Researcher: This site on a tetratricopeptide repeat protein from Rothia mixes greasy side chains with charged ones and exposed loop backbone. How does a nanobody cover the former while giving the polar groups partners?

The target sequence is: WSNITRDDDPAVYARAQLYLGIAYKKQGNLLQAINTWIKVHSDENPEAYARAQFNLGNTYNGLDMSKQAIEAWSKVRHDKDPKAYARAQFRLGIAYEKQGKQDQAIEAWSKVRHDKDPKAY

The starting nanobody, numbered sequentially along its chain, is: QVQLQESGGGLVQPGGSLRLSCAASGSTSINDAMGWYRQTPGNQRELVATILFLGQTNYADSLKGRFTISRENAENTVYLQMNSLKPEDTAIYYCKYVASLPGGRLRDYWGQGTQVTVSS

The two are predicted to dock like this:
Amino acid sequence: WSNITRDDDPAVYARAQLYLGIAYKKQGNLLQAINTWIKVHSDENPEAYARAQFNLGNTYNGLDMSKQAIEAWSKVRHDKDPKAYARAQFRLGIAYEKQGKQDQAIEAWSKVRHDKDPKAY
Amino acid sequence: QVQLQESGGGLVQPGGSLRLSCAASGSTSINDAMGWYRQTPGNQRELVATILFLGQTNYADSLKGRFTISRENAENTVYLQMNSLKPEDTAIYYCKYVASLPGGRLRDYWGQGTQVTVSS
């Protein structure tokens, strides 16, 4: 994955950076994981971007970096990955509740419930 | 495998300042995070501030502007500068070290705590 450049194929590069960051996290190399996932751009691969932002949020949250976690999870809402979006909104709700932002927590959790009601359509 | 030595607590008047320090030793890494939490009797520990090796910070919203976390990487030491102290800041302050482990796992290490008392 580290041998792929952005100029070769931006979409494959973004996917490679996603999986390279996952591998770094499995090694306990969190700084490199973070730096790798930041390189994934939405316009090059929206699915890889959504997953990278979700993983960034989880990693920042585990390090007690709640501001950065919220920022990363909030960026998932604009991608084509409904599963990552629902998971990010669930995490956002928890984070907002811990900050005492009850209205924002309810809004985030409501987005998860709406995605789970296909009969309403 | 990580030991934490806290210092700097004490008694101070409202409006005063204190600087807490926490030195980490043992199996430390640039992938780890350090921070401060506080606890009053009967309550859960609450986040005060966290800092990463490269200087990224996070603060509890209610404390932003009064408290500043910083770190000296050569000494593996973090500091909490507490200004404009109020009686509600009275608590035991704990240093926390979050170690990154293989498999994407994290392990928490806690200091013994240092008492901060703000009273007239």

Modeller: Every structure and outcome here is a computed prediction, untested by experiment. Each variant is compared with the parent, the best design so far.

Researcher: Binder A33 in CDR1 packs against target L63, and G103 in CDR3 makes a backbone hydrogen bond with target K26. What is the expected outcome of A33->V with G103->Q?

Modeller: Probably greatly diminished binding, with no reliable pose. Either larger residue may crowd a close approach.

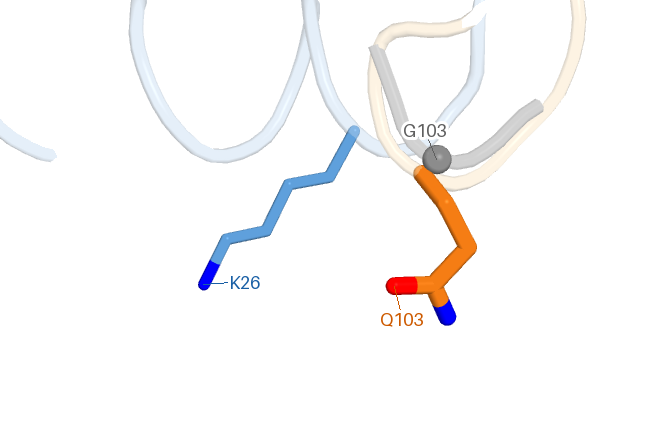
G103->Q near target K26, with the old side chain gray, the new one orange and target residues blue. Here and below, any dashes link polar atoms that lie close in one sampled model; only those that persist from model to model count as bonds in the text.

Researcher: Binder N58 in CDR2 hydrogen-bonds to target S66 and the backbone of D64 and K67, and touches M65. Is binding better or worse after N58->F with G103->E?

Modeller: Much worse, the prediction says. E103 keeps the backbone bond, but F58 only packs on target M65 and Q68, and CDR1 loses bonds to target L30 and L31. New packing elsewhere apparently cannot replace the polar contacts.

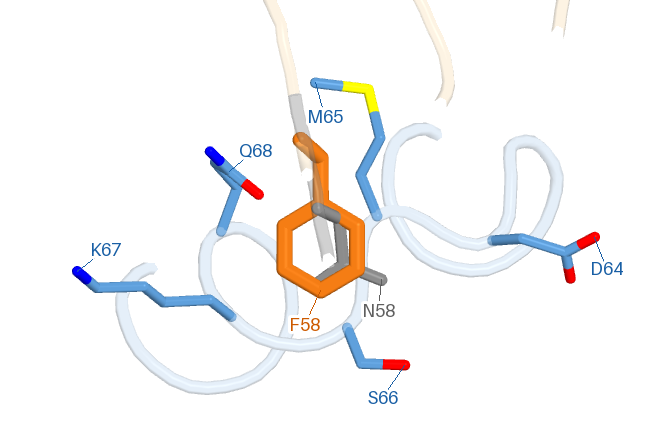
N58->F with target D64 through Q68.

Researcher: Binder Q56 in CDR2 grazes target Y60, M65 and Q68, while L101 in CDR3 grazes target G28. Would Q56->A with L101->Y disrupt binding?

Modeller: Yes, predicted binding weakens. A56 only brushes M65, Y101 adds nothing, and binder S100 stops packing on G28. Even these marginal positions may support the interface.

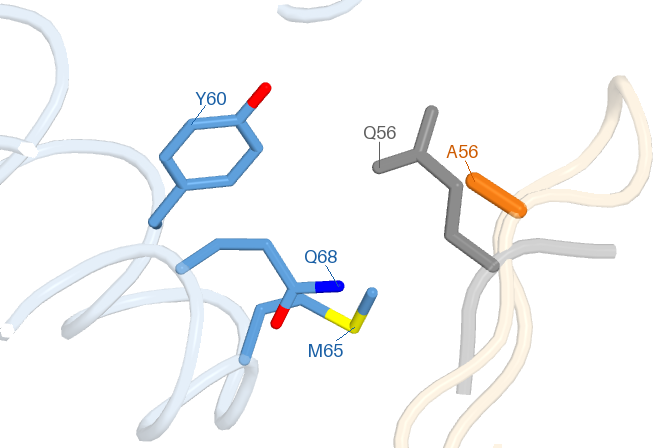
Q56->A with target Y60, M65 and Q68.

Researcher: Binder L52 in CDR2 rests on target L63 and M65, and G104 in CDR3 skims target K25 and K26. Is binding preserved with L52->F and G104->Q?

Modeller: No, it is predicted to fall sharply, and no dependable pose emerges. The ring may fit poorly, or the loop may need glycine's flexibility.

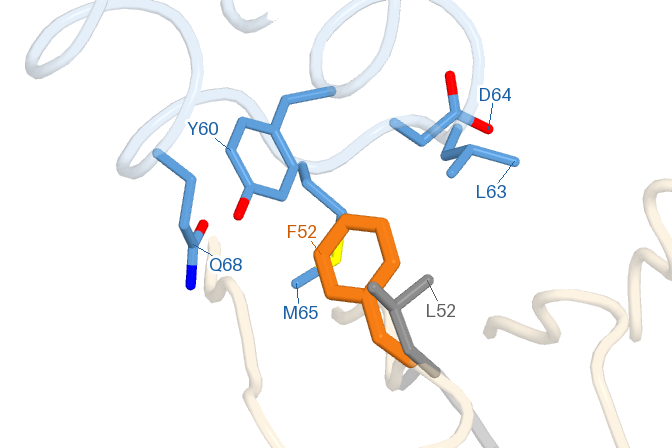
L52->F laid onto the parent's pose, with target Y60, L63, D64, M65 and Q68.

Researcher: Binder N31 in CDR1 touches target N29 and hydrogen-bonds to the backbone of L30 and L31. What should N31->T with G103->A do?

Modeller: Probably weaken binding greatly, leaving the pose uncertain. Threonine may not reach that backbone, though losing the glycine could also be responsible.

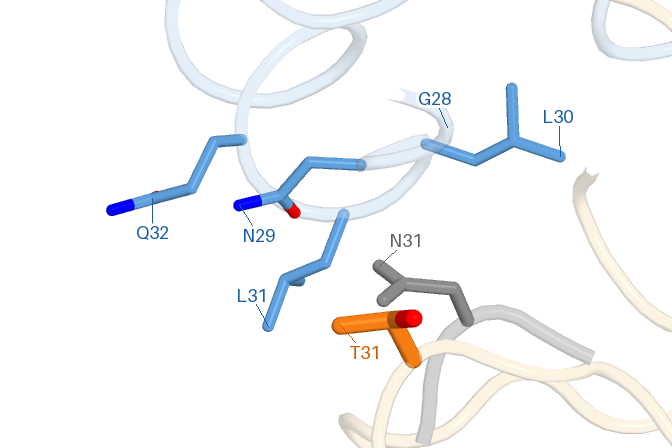
N31->T with target G28 through Q32.

Researcher: Binder T50 in CDR2 bonds to target D64's backbone and packs on D64 and M65. Binder S100 bonds to target G28's backbone and packs on G28 and L30. Better or worse after T50->N with S100->D?

Modeller: Far worse, apparently, with no convincing modelled complex. Both original hydroxyls may suit their backbone partners better than the replacements do.

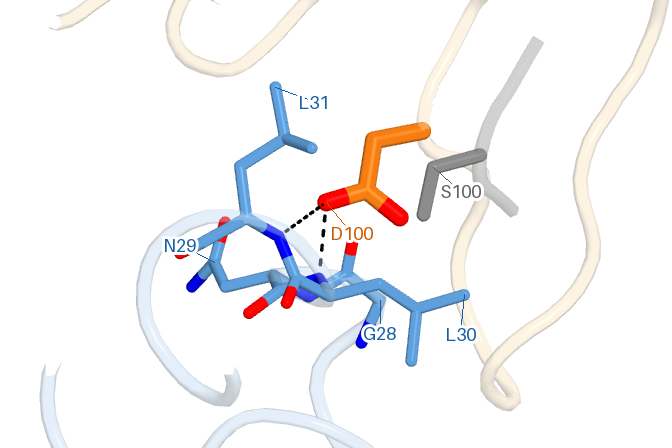
S100->D with target G28 through L31.

Researcher: Binder F53 in CDR2 has no steady contact, and P102 in CDR3 brushes target K26, Q27 and G28. Would F53->Y with P102->R disrupt binding?

Modeller: No, predicted binding improves, and this variant becomes the parent. Y53 still lacks a steady partner and R102 brushes the same residues, so the contacts do not explain the gain.

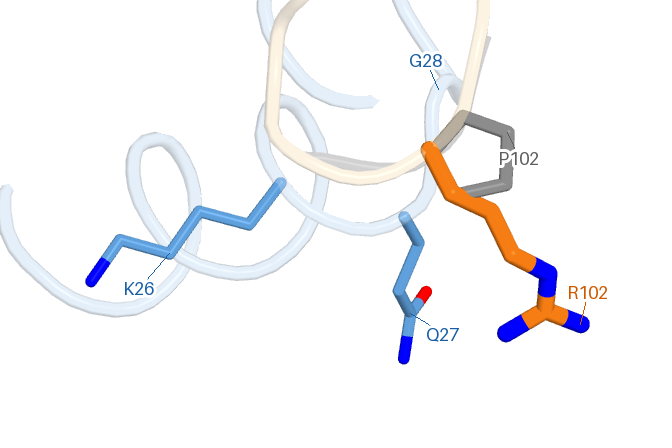
P102->R with target K26, Q27 and G28.

Researcher: Binder I30 in CDR1 packs on target L31, and L52 on target L63 and M65. Does binding survive I30->L with L52->F?

Modeller: No, it is expected to drop steeply, with no trustworthy pose. Both residues stay hydrophobic, which suggests that shape matters at one or both positions.

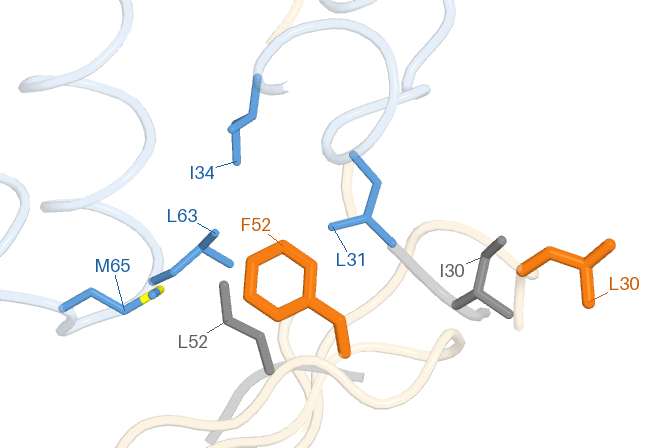
I30->L and L52->F with target L31, I34, L63 and M65.

Researcher: Binder N58 bonds to the target's D64 to K67 stretch, and L106 in CDR3 packs on target G62. What is expected from N58->L with L106->M?

Modeller: Probably much diminished binding. M106 adds target L30 and T59, but L58 keeps only M65 packing, and binder I30, T50 and L52 lose contacts. Leucine's inability to make asparagine's side-chain hydrogen bonds is a likely cause.

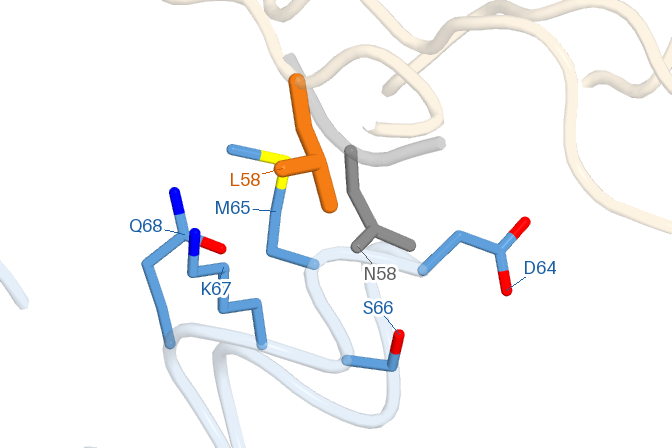
N58->L with target D64 through Q68.

Researcher: Binder N31 bonds to the backbone of target L30 and L31, and G104 skims target K25 and K26. Better or worse after N31->E with G104->Q?

Modeller: Much worse, by prediction. E31 keeps those bonds and Q104 packs on both lysines, while binder I30 comes off target L31. These contacts do not readily explain so large a drop.

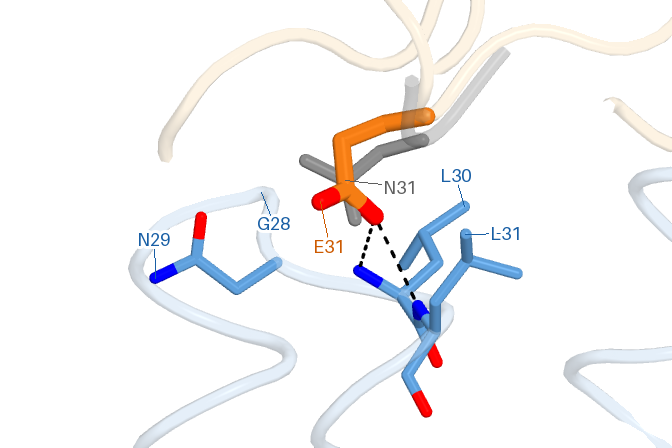
N31->E with target G28 through L31.

Researcher: Binder T50 and S100 bond to the backbone of target D64 and G28, respectively. Would T50->N with S100->W disrupt binding?

Modeller: Yes, severely, in the prediction. N50 bonds to target L63's backbone instead, and W100 to K25's, while packing on K25, G28, L30 and T59. Binder A33 and L52 leave target L63, and N58 loses target S66. The new contacts seem to come at the cost of the original seating.

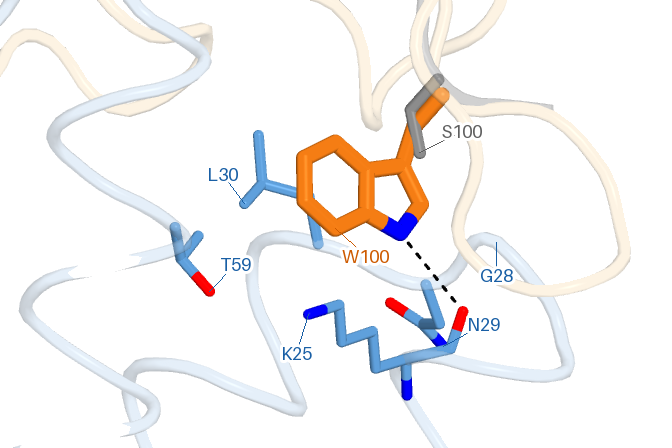
S100->W with target K25, G28, N29, L30 and T59.

Researcher: Binder L52 covers target L63 and M65, and G104 lies near target K25 and K26. Is binding preserved with L52->E and G104->L?

Modeller: No, predicted binding is greatly reduced and the pose unresolved. Burying a charge against greasy residues is probably costly, though the glycine change may contribute.

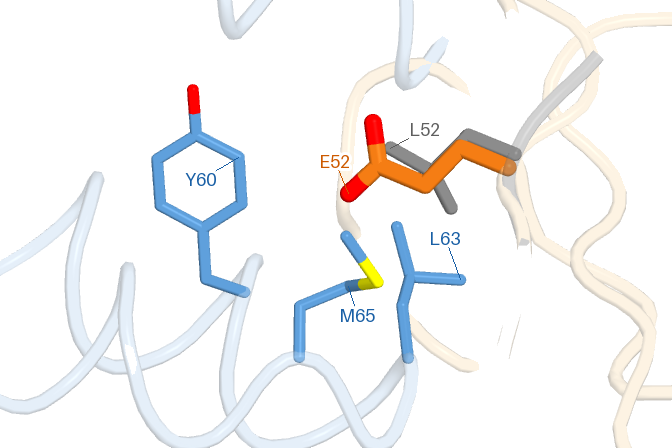
L52->E laid onto the parent's pose, with target Y60, L63 and M65.

Researcher: Binder N58 bonds to target D64, S66 and K67, and S100 to target G28. What is the expected outcome of N58->K with S100->L?

Modeller: Probably a large loss of binding, without a credible pose. Lysine is unlikely to reproduce the amide's bonding pattern, and leucine has no hydroxyl.

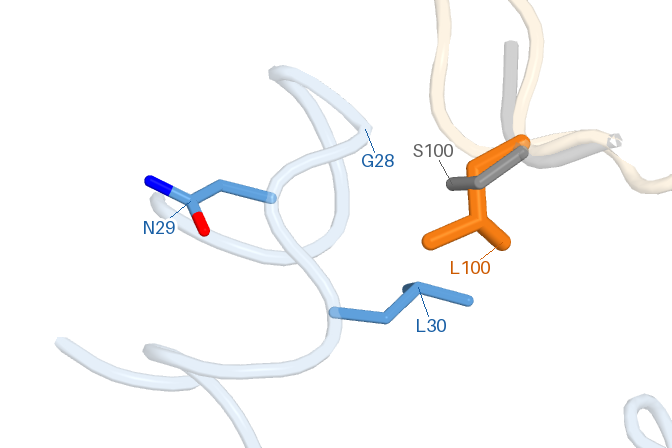
S100->L laid onto the parent's pose, with target G28, N29 and L30.

Researcher: Binder I30 packs on target L31, and Q56 grazes target Y60 and M65. Better or worse after I30->M with Q56->N?

Modeller: Worse, the model suggests. M30 only skims L31, N56 brushes just M65, and binder T50 loses its M65 packing. Looser coverage of these hydrophobic residues may be the reason.

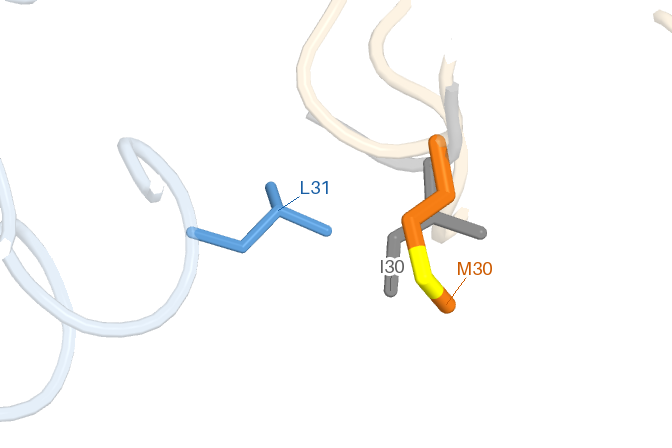
I30->M with target L31.

Researcher: Binder S100 sits against target G28 and L30, and R102 brushes target K26 through G28. Would S100->Y with R102->N disrupt binding?

Modeller: Yes, a large loss is predicted, with no settled pose. Tyrosine may be too bulky for serine's place, although the arginine goes too.

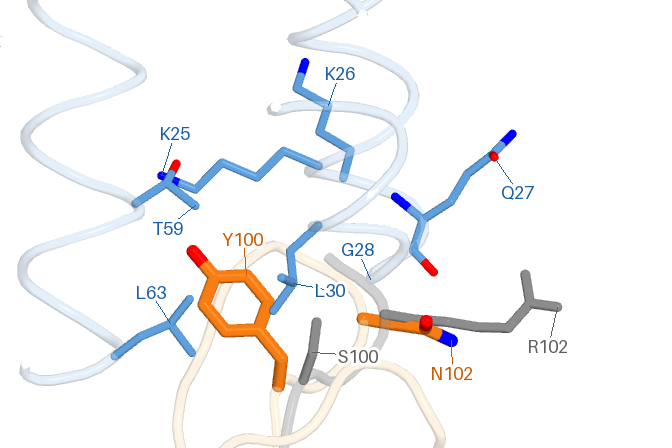
S100->Y and R102->N with target K25 through G28, L30, T59 and L63.

Researcher: Binder L52 packs on target L63 and M65, and S100 bonds to target G28. Is binding preserved with L52->I and S100->N?

Modeller: No, expected binding falls sharply, and the placement is unreliable. Both changes are chemically mild, so at least one position probably demands precise geometry.

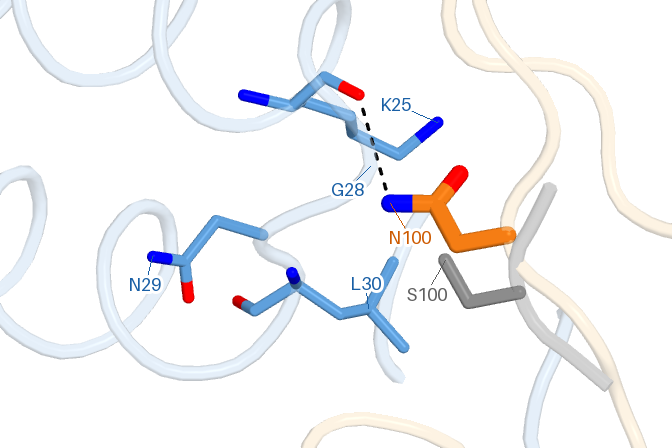
S100->N with target K25, G28, N29 and L30.

Researcher: In CDR3, binder V98 grazes target G62, L63 and D64, and L106 packs on G62. What is expected from V98->I with L106->F?

Modeller: Probably improved binding, so this becomes the parent. I98 packs on target L63 and D64, and F106 spans L30, G62 and L63. Together they appear to fill spare hydrophobic space while preserving the hydrogen bonds.

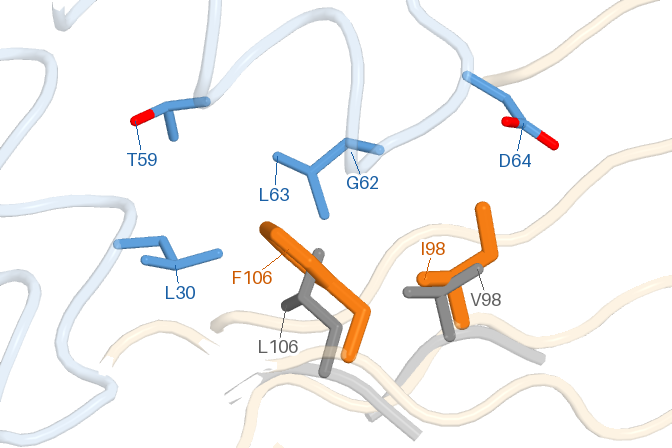
V98->I and L106->F with target L30, T59, G62, L63 and D64.

Researcher: Which design is best overall?

Modeller: That one, carrying F53->Y, V98->I, P102->R and L106->F. Its modelled interface is confident, and it is predicted to bind far better than the start.

Its sequence is: QVQLQESGGGLVQPGGSLRLSCAASGSTSINDAMGWYRQTPGNQRELVATILYLGQTNYADSLKGRFTISRENAENTVYLQMNSLKPEDTAIYYCKYIASLRGGRFRDYWGQGTQVTVSS

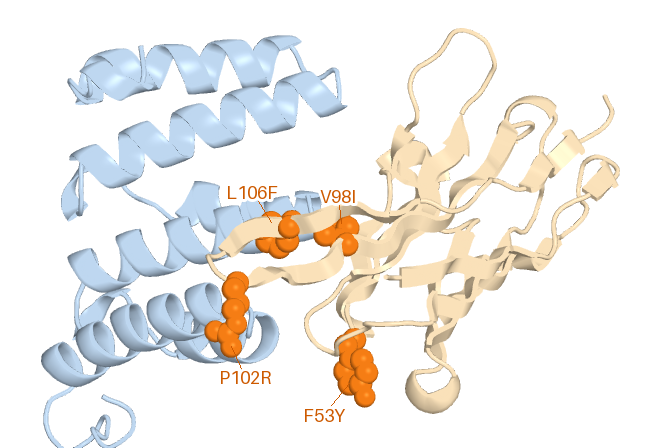
The final complex, with the target pale blue, the binder pale orange and changed side chains as orange spheres.

Researcher: What does this target want from a binder?

Modeller: The predictions favor well-fitted hydrophobic cover. Binder A33, L52, I98 and F106 meet target L63, with F106 also reaching L30, while binder I30, Y53 and L54 meet target L31.

Around that, they favor compact polar residues, with binder N31, T50, N58 and S100 bonding to target backbone. Binder G103 pairs with target K26's backbone. Binder Y37 and K96 engage target D64, and binder D61 forms a salt bridge with target K101, though no variant tests these.

Changes came in pairs, so individual blame is uncertain. Still, the predictions argue against replacing N58 or S100, reshaping or charging L52, or giving up the glycines at binder positions 103 and 104. Extra bulk looks useful only where it fills space without displacing existing contacts.